Reshaping a minibinder against a Thermoactinomyces DUF488 protein

The target, a DUF488 domain-containing protein from Thermoactinomyces: MYTSNFANVQKIIEAGLRPVAISIGLPKMYKGEHEFRLAPTWAMLKMPREEYDRLFLKKLASLDPVQLYQSLGEDAVLLCFEKHNDWCHRRLVAEWFESELGIVVPEFGFDRSETLPYCQCGTKKKDDDSDIQGSLF

The starting design, an 87-residue minibinder: NLELENLIEQAKFLAEYLREEVGEDVTEEEFVKVFKKFAVSEKDLQELKEIMREFFSSLPNIKEKPKETKKKAKKTLKKLRRLLKKQ

Computed backbone of the complex, before any changes:
């Protein structure tokens, strides 16, 4: 299991892996799977990051990680819009699977050591991947 | 039923959005009734998935394009209510 962004969908498919969106929104051309249980809620999008993180962790705590992993499969690549190490809930989901299942969930195309802990993602740089908490789209 | 669980989560988001941003009097239970009643065959399940995909497609900036998002949400609501009547 990996995380990535929508820019890598073609490379993911070419690697024999399966793209699975966990963002709220989808790119126009994206026809792949959408696992909405791992997406943020509308209420979360209105919160500052501290409250967003607390609410999203609560949502994850209500889910069954074994069932979700069995459903998604080891070939799943969990997608959002944000660049590597930008603030995105996909790394929070990855750390949840890692801690609950004892697996490694790297960013696709990177070593696990190159990926920041979720709490360090998004060094508050102004890149154009959207500045809303909606950079989680 | 994992596909149904996924559709229910999408319905929760859509219902909350319609109530808070559009002012529609809707509940996720209304959509769950449609999904349970309509998703009898694989063909019908794929139709529901496509209706929901139409809403979420091209929504990367749901806060930045509220007029467009509201319009899509109302269109989606209309389609789902039409299915409930079709039975």

The binder's first helix lay across the target's Phe36, Arg37 and Trp42, while its third helix met the target loop from Ile24 to Lys31. Every structure and outcome here came from prediction, not experiment. Each variant was built on the running best, and its replacements were carried forward only if it scored higher.

The first variant combined L2V and N61S. The binder's Leu2 had grazed the target's Arg37, Gln67 and Ser71, and Asn61 had brushed target Phe137. It scored far below the starting design. No reliable pose emerged, and such faint original contacts do not explain the drop.

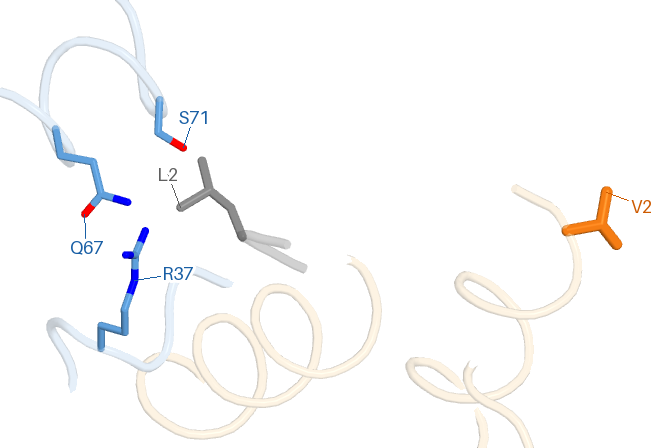
L2V laid onto the earlier pose near target Arg37, Gln67 and Ser71, with the old side chain gray, the new one orange and target residues blue. Only one of the repeated predictions is pictured each time, with dashes for its possible hydrogen bonds; the text follows the consensus of the predictions, so the two can differ.

R53Y and K63I changed the binder's Arg53, which rested against target Lys31, and Lys63, which hydrogen-bonded to the backbone of target Leu45. The pair was predicted to weaken binding. Tyr53 gained backbone hydrogen bonds along the target loop, but Ile63 only skimmed target Gln133, a loss that may have outweighed them.

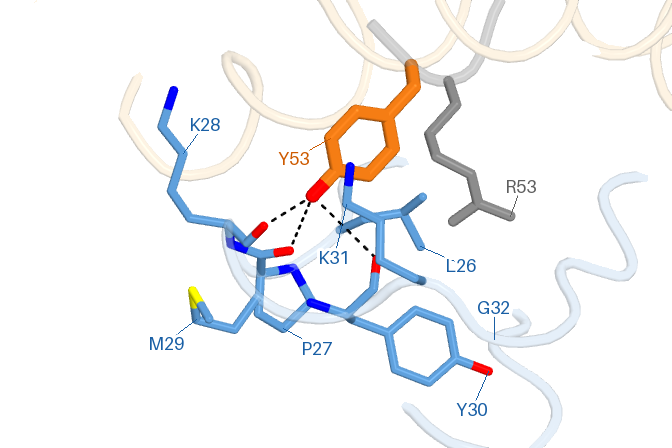
R53Y beside the target stretch from Leu26 to Gly32.

Next came V40T, S57H, L59M and P60S. The binder's Val40 had no steady contact, Ser57 and Leu59 lightly touched the loop around target Leu26, and Pro60 met target Phe81. This variant scored above the start and became the running best. Met59 settled against the target's Ile24 and Trp42, while His57 and Ser60 hydrogen-bonded to the loop's backbone. A closer fit probably helped, though no single replacement can take the credit.

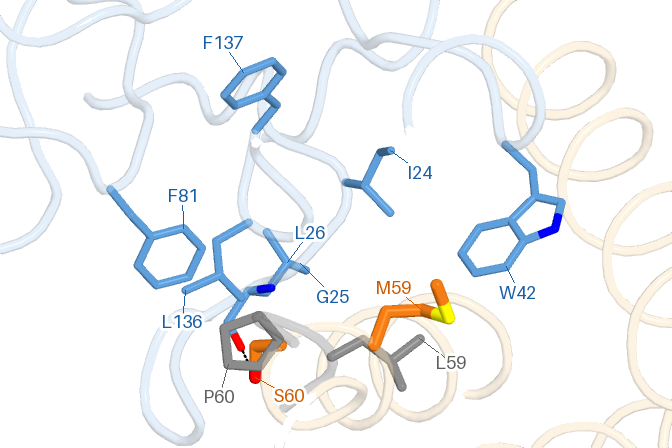
P60S and L59M with target Ile24, Gly25, Leu26, Trp42 and Phe81.

L2N and V34I replaced the binder's Leu2, now against target Gln67 and Ser71, and Val34, which lay off the interface. Predicted binding strengthened, and both were kept. Asn2 hydrogen-bonded to the target's Arg37 and Gln67, so an amide plausibly suited this polar patch, although Ile34 could have contributed indirectly.

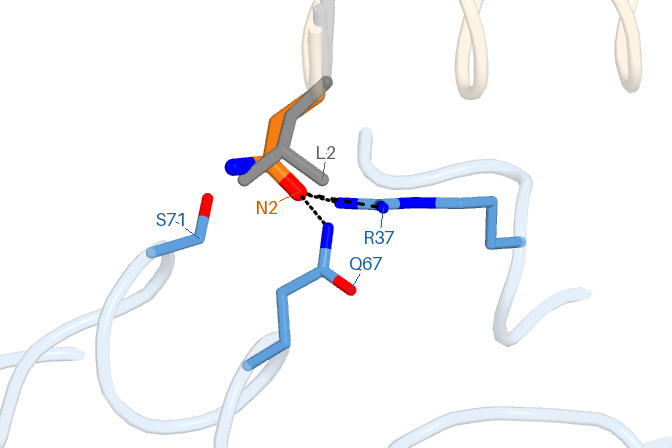
L2N with target Arg37, Gln67 and Ser71.

E9R and F13K altered the binder's Glu9, salt-bridged to target Lys59, and Phe13, nestled among target Ile24, Phe36, Thr41 and Trp42. The score fell far below the running best. The model could not place this binder with confidence. Positive charges beside a lysine and within a hydrophobic patch could each have been responsible.

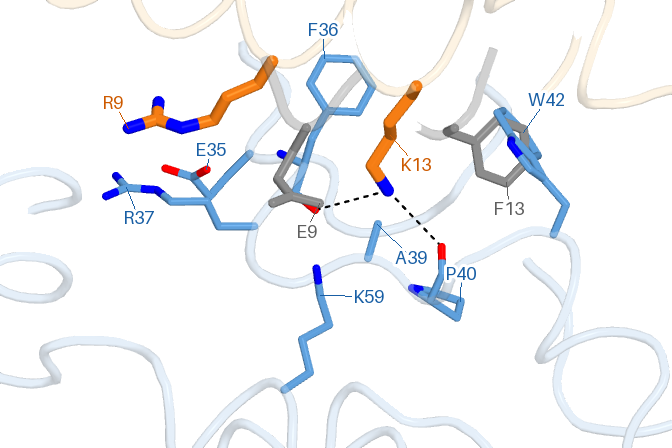
F13K and E9R with target Phe36, Arg37, Trp42 and Lys59.

In N6D with F56Y, the binder's Asn6 had hydrogen-bonded to the backbone of target His34 and Phe36, and Phe56 had touched both, plus Ile24 and Leu26. The score was essentially unchanged, so neither was kept. Tyr56 preserved the ring's contacts, and Asp6 held the bond to Phe36 despite approaching the target's like-charged Glu35.

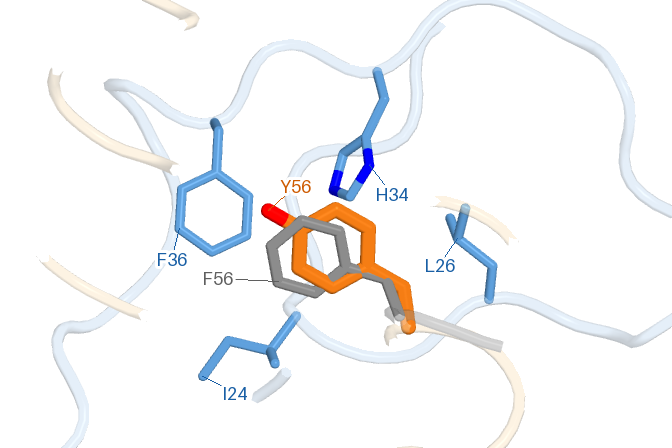
F56Y with target Ile24, Leu26, His34 and Phe36.

E5S and H57E changed the binder's Glu5, paired with target Arg37, and His57, bonded to the backbone of target Leu26 and Lys28. They scored level with the running best and were left behind. Ser5 still touched Arg37, Glu57 bonded to the backbone of target Met29, and a new salt bridge from binder Glu50 to target Lys31 perhaps offset the lost one.

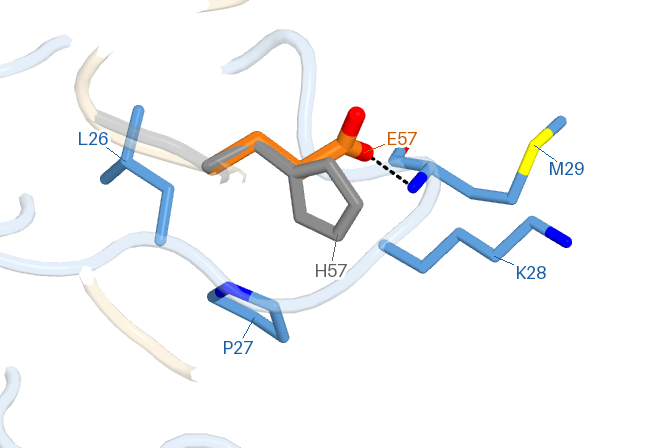
H57E with target Leu26, Pro27, Lys28 and Met29.

F13L and S60F involved the binder's Phe13 in its hydrophobic patch and Ser60 against target Gly25 and Leu26. Binding was predicted to weaken sharply. Leu13 no longer reached target Thr41, and Phe60 met target Pro27 and Phe81 but lost the backbone hydrogen bond. A less well filled patch or added bulk at the loop could explain it.

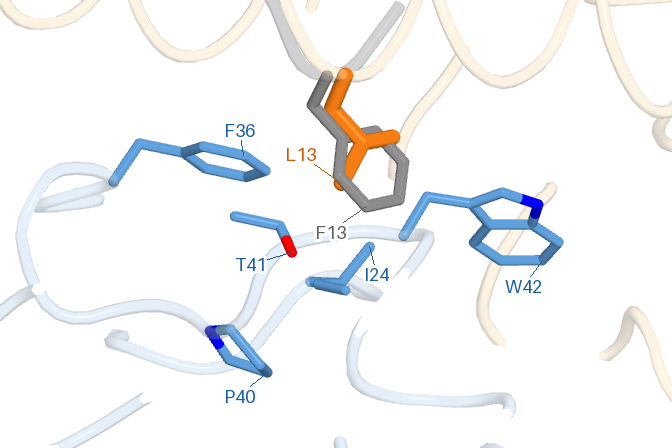
F13L with target Ile24, Phe36, Thr41 and Trp42.

F13M was paired with I62W, where the binder's Ile62 had touched target Trp42, Leu136 and Phe137. This scored far below the running best. Met13 also missed target Thr41, suggesting that greasiness alone could not substitute for the ring, though Trp62 also traded Leu136 and Phe137 for target Leu45.

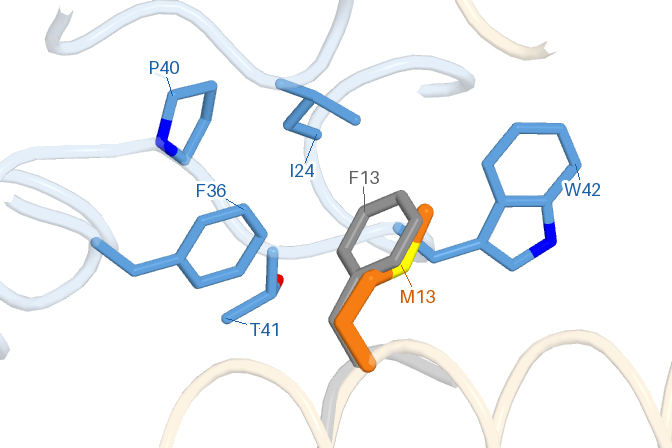
F13M with target Ile24, Phe36, Thr41 and Trp42.

E16D and K63Y replaced the binder's Glu16, bonded to the backbone of target Trp42, and Lys63, by then only brushing target Ser130 and Ile132. The variant scored above the running best and took its place. Asp16 nearly let go of Trp42, while Tyr63 lay against target Gln133. The ring's broad surface was a plausible source of the gain, but was not tested alone.

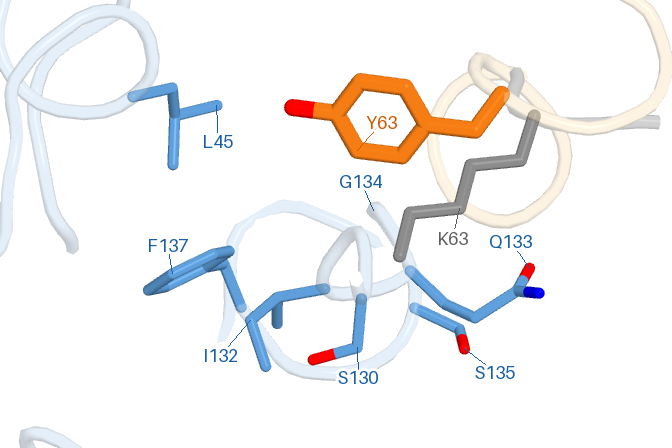
K63Y with target Ser130, Ile132 and Gln133.

N2L and Y63N changed the binder's Asn2, bonded to target Arg37 and Gln67, and Tyr63, beside target Gln133. Together they were predicted to weaken binding. Leu2 kept touching but could not form those hydrogen bonds, and Asn63 made only glancing contact. Either loss may have mattered.

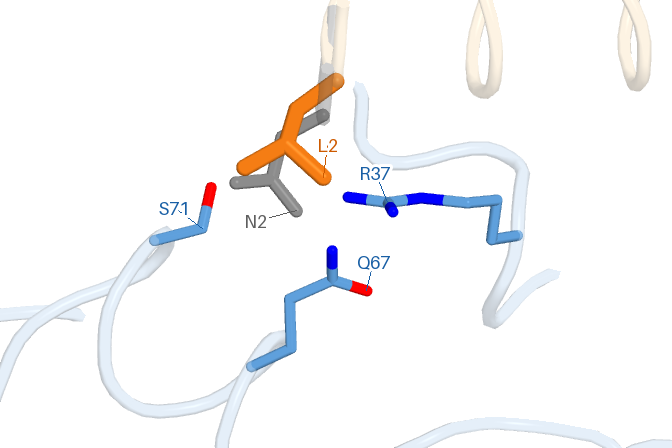
N2L with target Arg37, Gln67 and Ser71.

F56W, M59F, S60G and Y63F reworked the binder's third helix, where Phe56, Met59 and Ser60 lined the target's Ile24 to Leu26 and Tyr63 met target Gln133. The score came in below the running best. The new rings kept their predecessors' partners, but Gly60 drew away from target Gly25. Glycine's flexibility or the larger rings may have unsettled the fit.

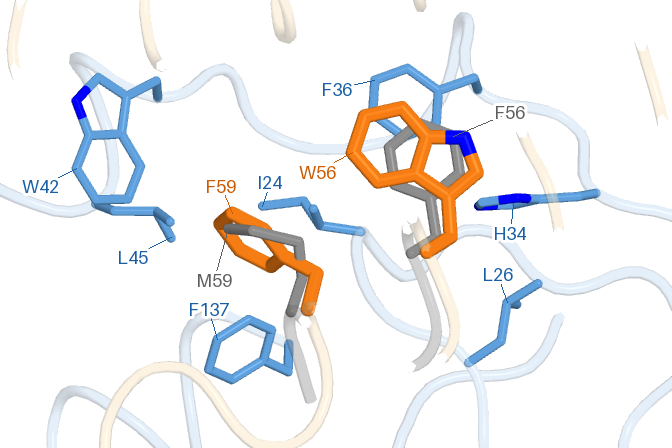
F56W and M59F with target Ile24, Leu26, His34, Phe36 and Trp42.

N2R and F13P replaced the binder's Asn2, at target Arg37 and Gln67, and the Phe13 ring between target Phe36 and Trp42. Predicted binding dropped steeply. Arg2 moved to target Glu33, near the like-charged Arg18, and Pro13 retained only target Phe36. Proline lacks the backbone NH a helix uses, so it may also have distorted the binder.

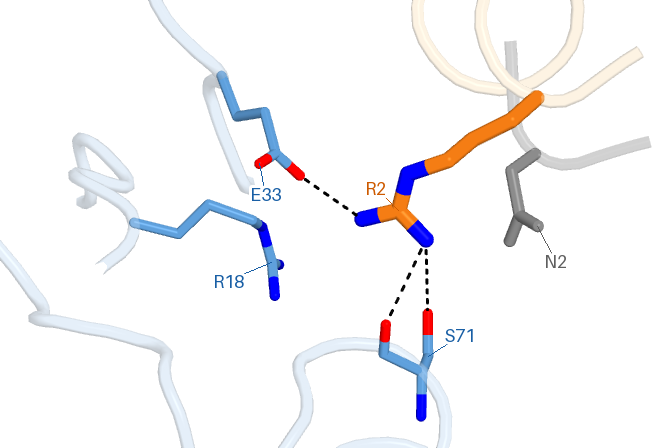
N2R with target Arg18, Glu33 and Ser71, the old binder laid onto the new pose.

N6D and E9R changed the binder's Asn6, bonded to the target backbone, and Glu9, which touched target Phe36 and Arg37 and paired with Lys59. They scored far below the running best. Asp6 lost steady contact and Arg9 sat beside the positive Arg37. Since N6D had been tolerated in an earlier pairing, the charge reversal was the likelier cause.

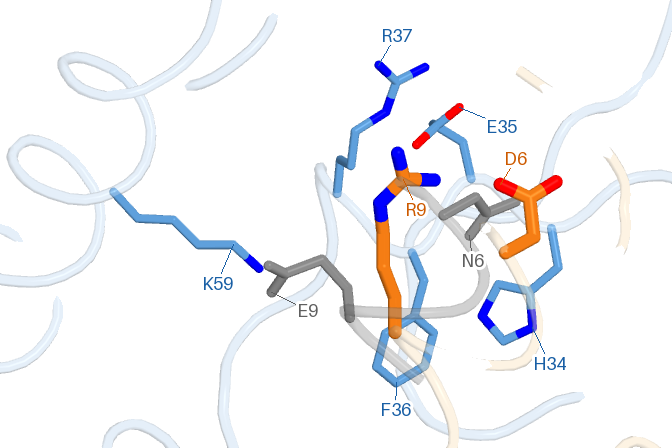
E9R and N6D with target His34, Glu35, Phe36, Arg37 and Lys59.

E9F, Q10V, E21F and E64Q came together. The binder's Glu9 and Glu21 had formed salt bridges to target Lys59 and Lys46, Gln10 had touched target Phe36, and Glu64 had no steady partner. The set was predicted to weaken binding. Phe9 reached target Leu63 and Phe21 stayed on target Trp42, but this apparently did not repay the lost salt bridges.

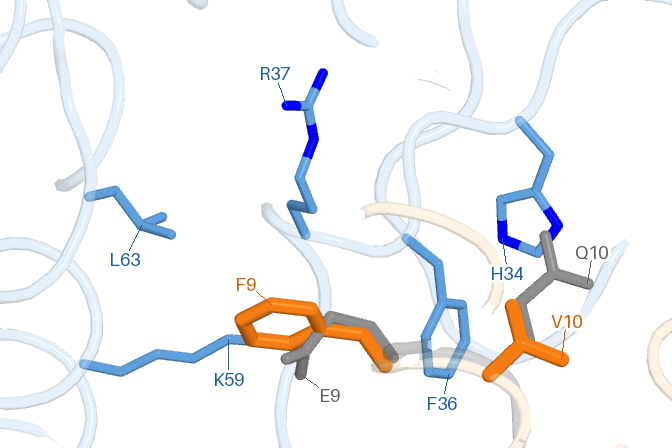
E9F and Q10V with target Phe36, Arg37, Lys59 and Leu63.

E5Y, E9D, Q10L and R53Y altered the binder's Glu5, Glu9 and Gln10, around target Phe36 and Arg37, and Arg53, beside target Lys31. The result was far below the running best. Asp9 kept its salt bridge and Tyr53 gained backbone bonds, but Tyr5 gave up the links to target Arg37 and Gln67. With Ser5 tolerated earlier, that loss alone was an unconvincing explanation.

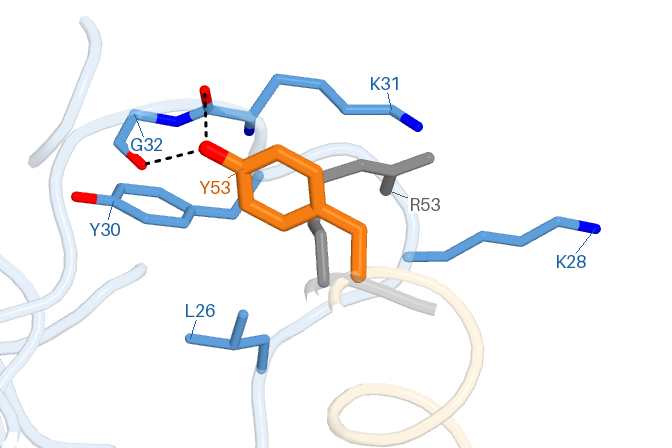
R53Y with target Leu26, Lys28, Tyr30, Lys31 and Gly32.

E9K and E64D replaced the binder's Glu9, partner of target Lys59, and the noncontacting Glu64. Much weaker binding was predicted. Lys9 touched only target Phe36, and binder Asn2 lost target Arg37, again suggesting that positive charge fitted poorly here.

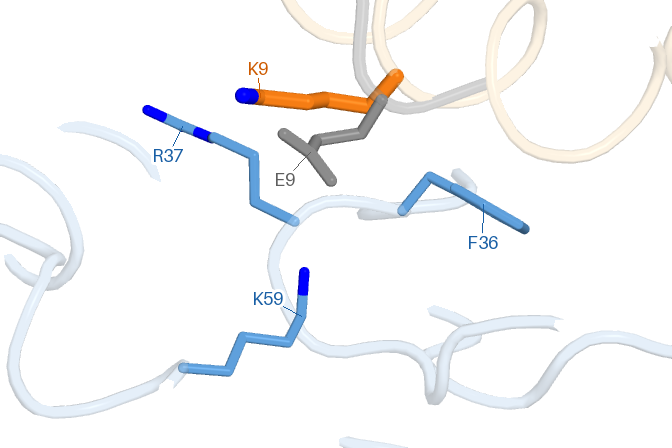
E9K with target Phe36, Arg37 and Lys59.

N6W and Y63S changed the binder's Asn6, bonded to the backbone of target His34 and Phe36, and Tyr63, against target Gln133. This variant scored far below the running best. Trp6 leaned on target His34 and Glu35 without those bonds, and Ser63 had no steady contact, so both probably cost something.

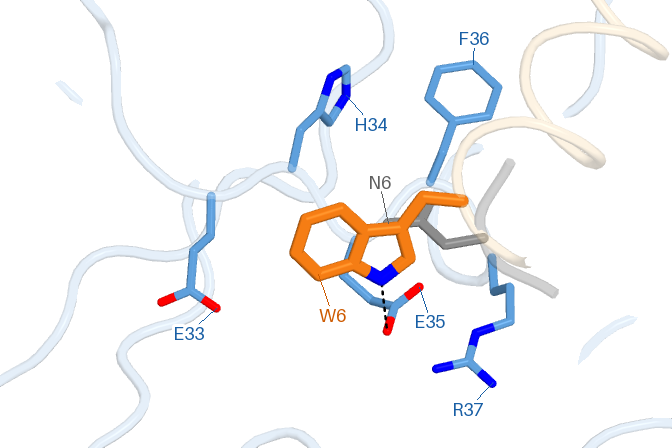
N6W with the target stretch from Glu33 to Arg37.

The overall best carried L2N, E16D, V34I, V40T, S57H, L59M, P60S and K63Y. It scored far above the start, with a confidently predicted interface.

Its sequence: NNELENLIEQAKFLADYLREEVGEDVTEEEFVKIFKKFATSEKDLQELKEIMREFFHSMSNIYEKPKETKKKAKKTLKKLRRLLKKQ

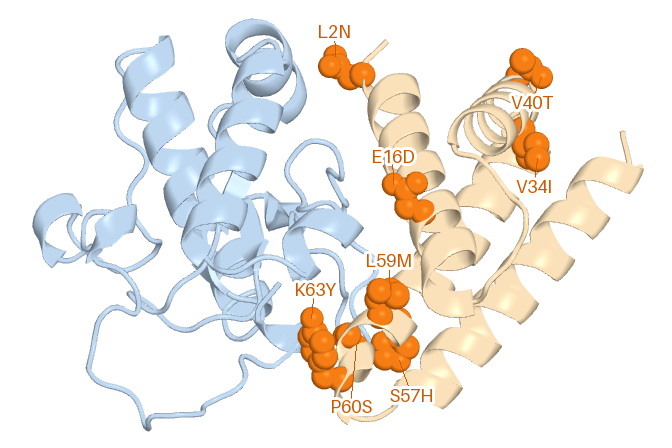
The final complex, with the target pale blue, the binder pale orange and side chains that differ from the start as orange spheres.

The predictions favored a hydrophobic center with polar edges, though replacements always came in groups. At the center, binder Phe13, an aromatic ring at 56 and Met59 covered the target's Ile24, Phe36 and Trp42, with binder Ile62 alongside. On the first helix, the favored pattern was Asn2 bonding to target Arg37 and Gln67, a small polar residue at 6 for the target backbone, and glutamates at 9 and 21 facing target Lys59 and Lys46. On the third, it was a backbone-bonding side chain at 57, serine at 60 and tyrosine at 63 against target Gln133. The changes to avoid, on these predictions, were positive charge at binder position 9, loss of the ring at 13, and bulky rings at 6 or 60.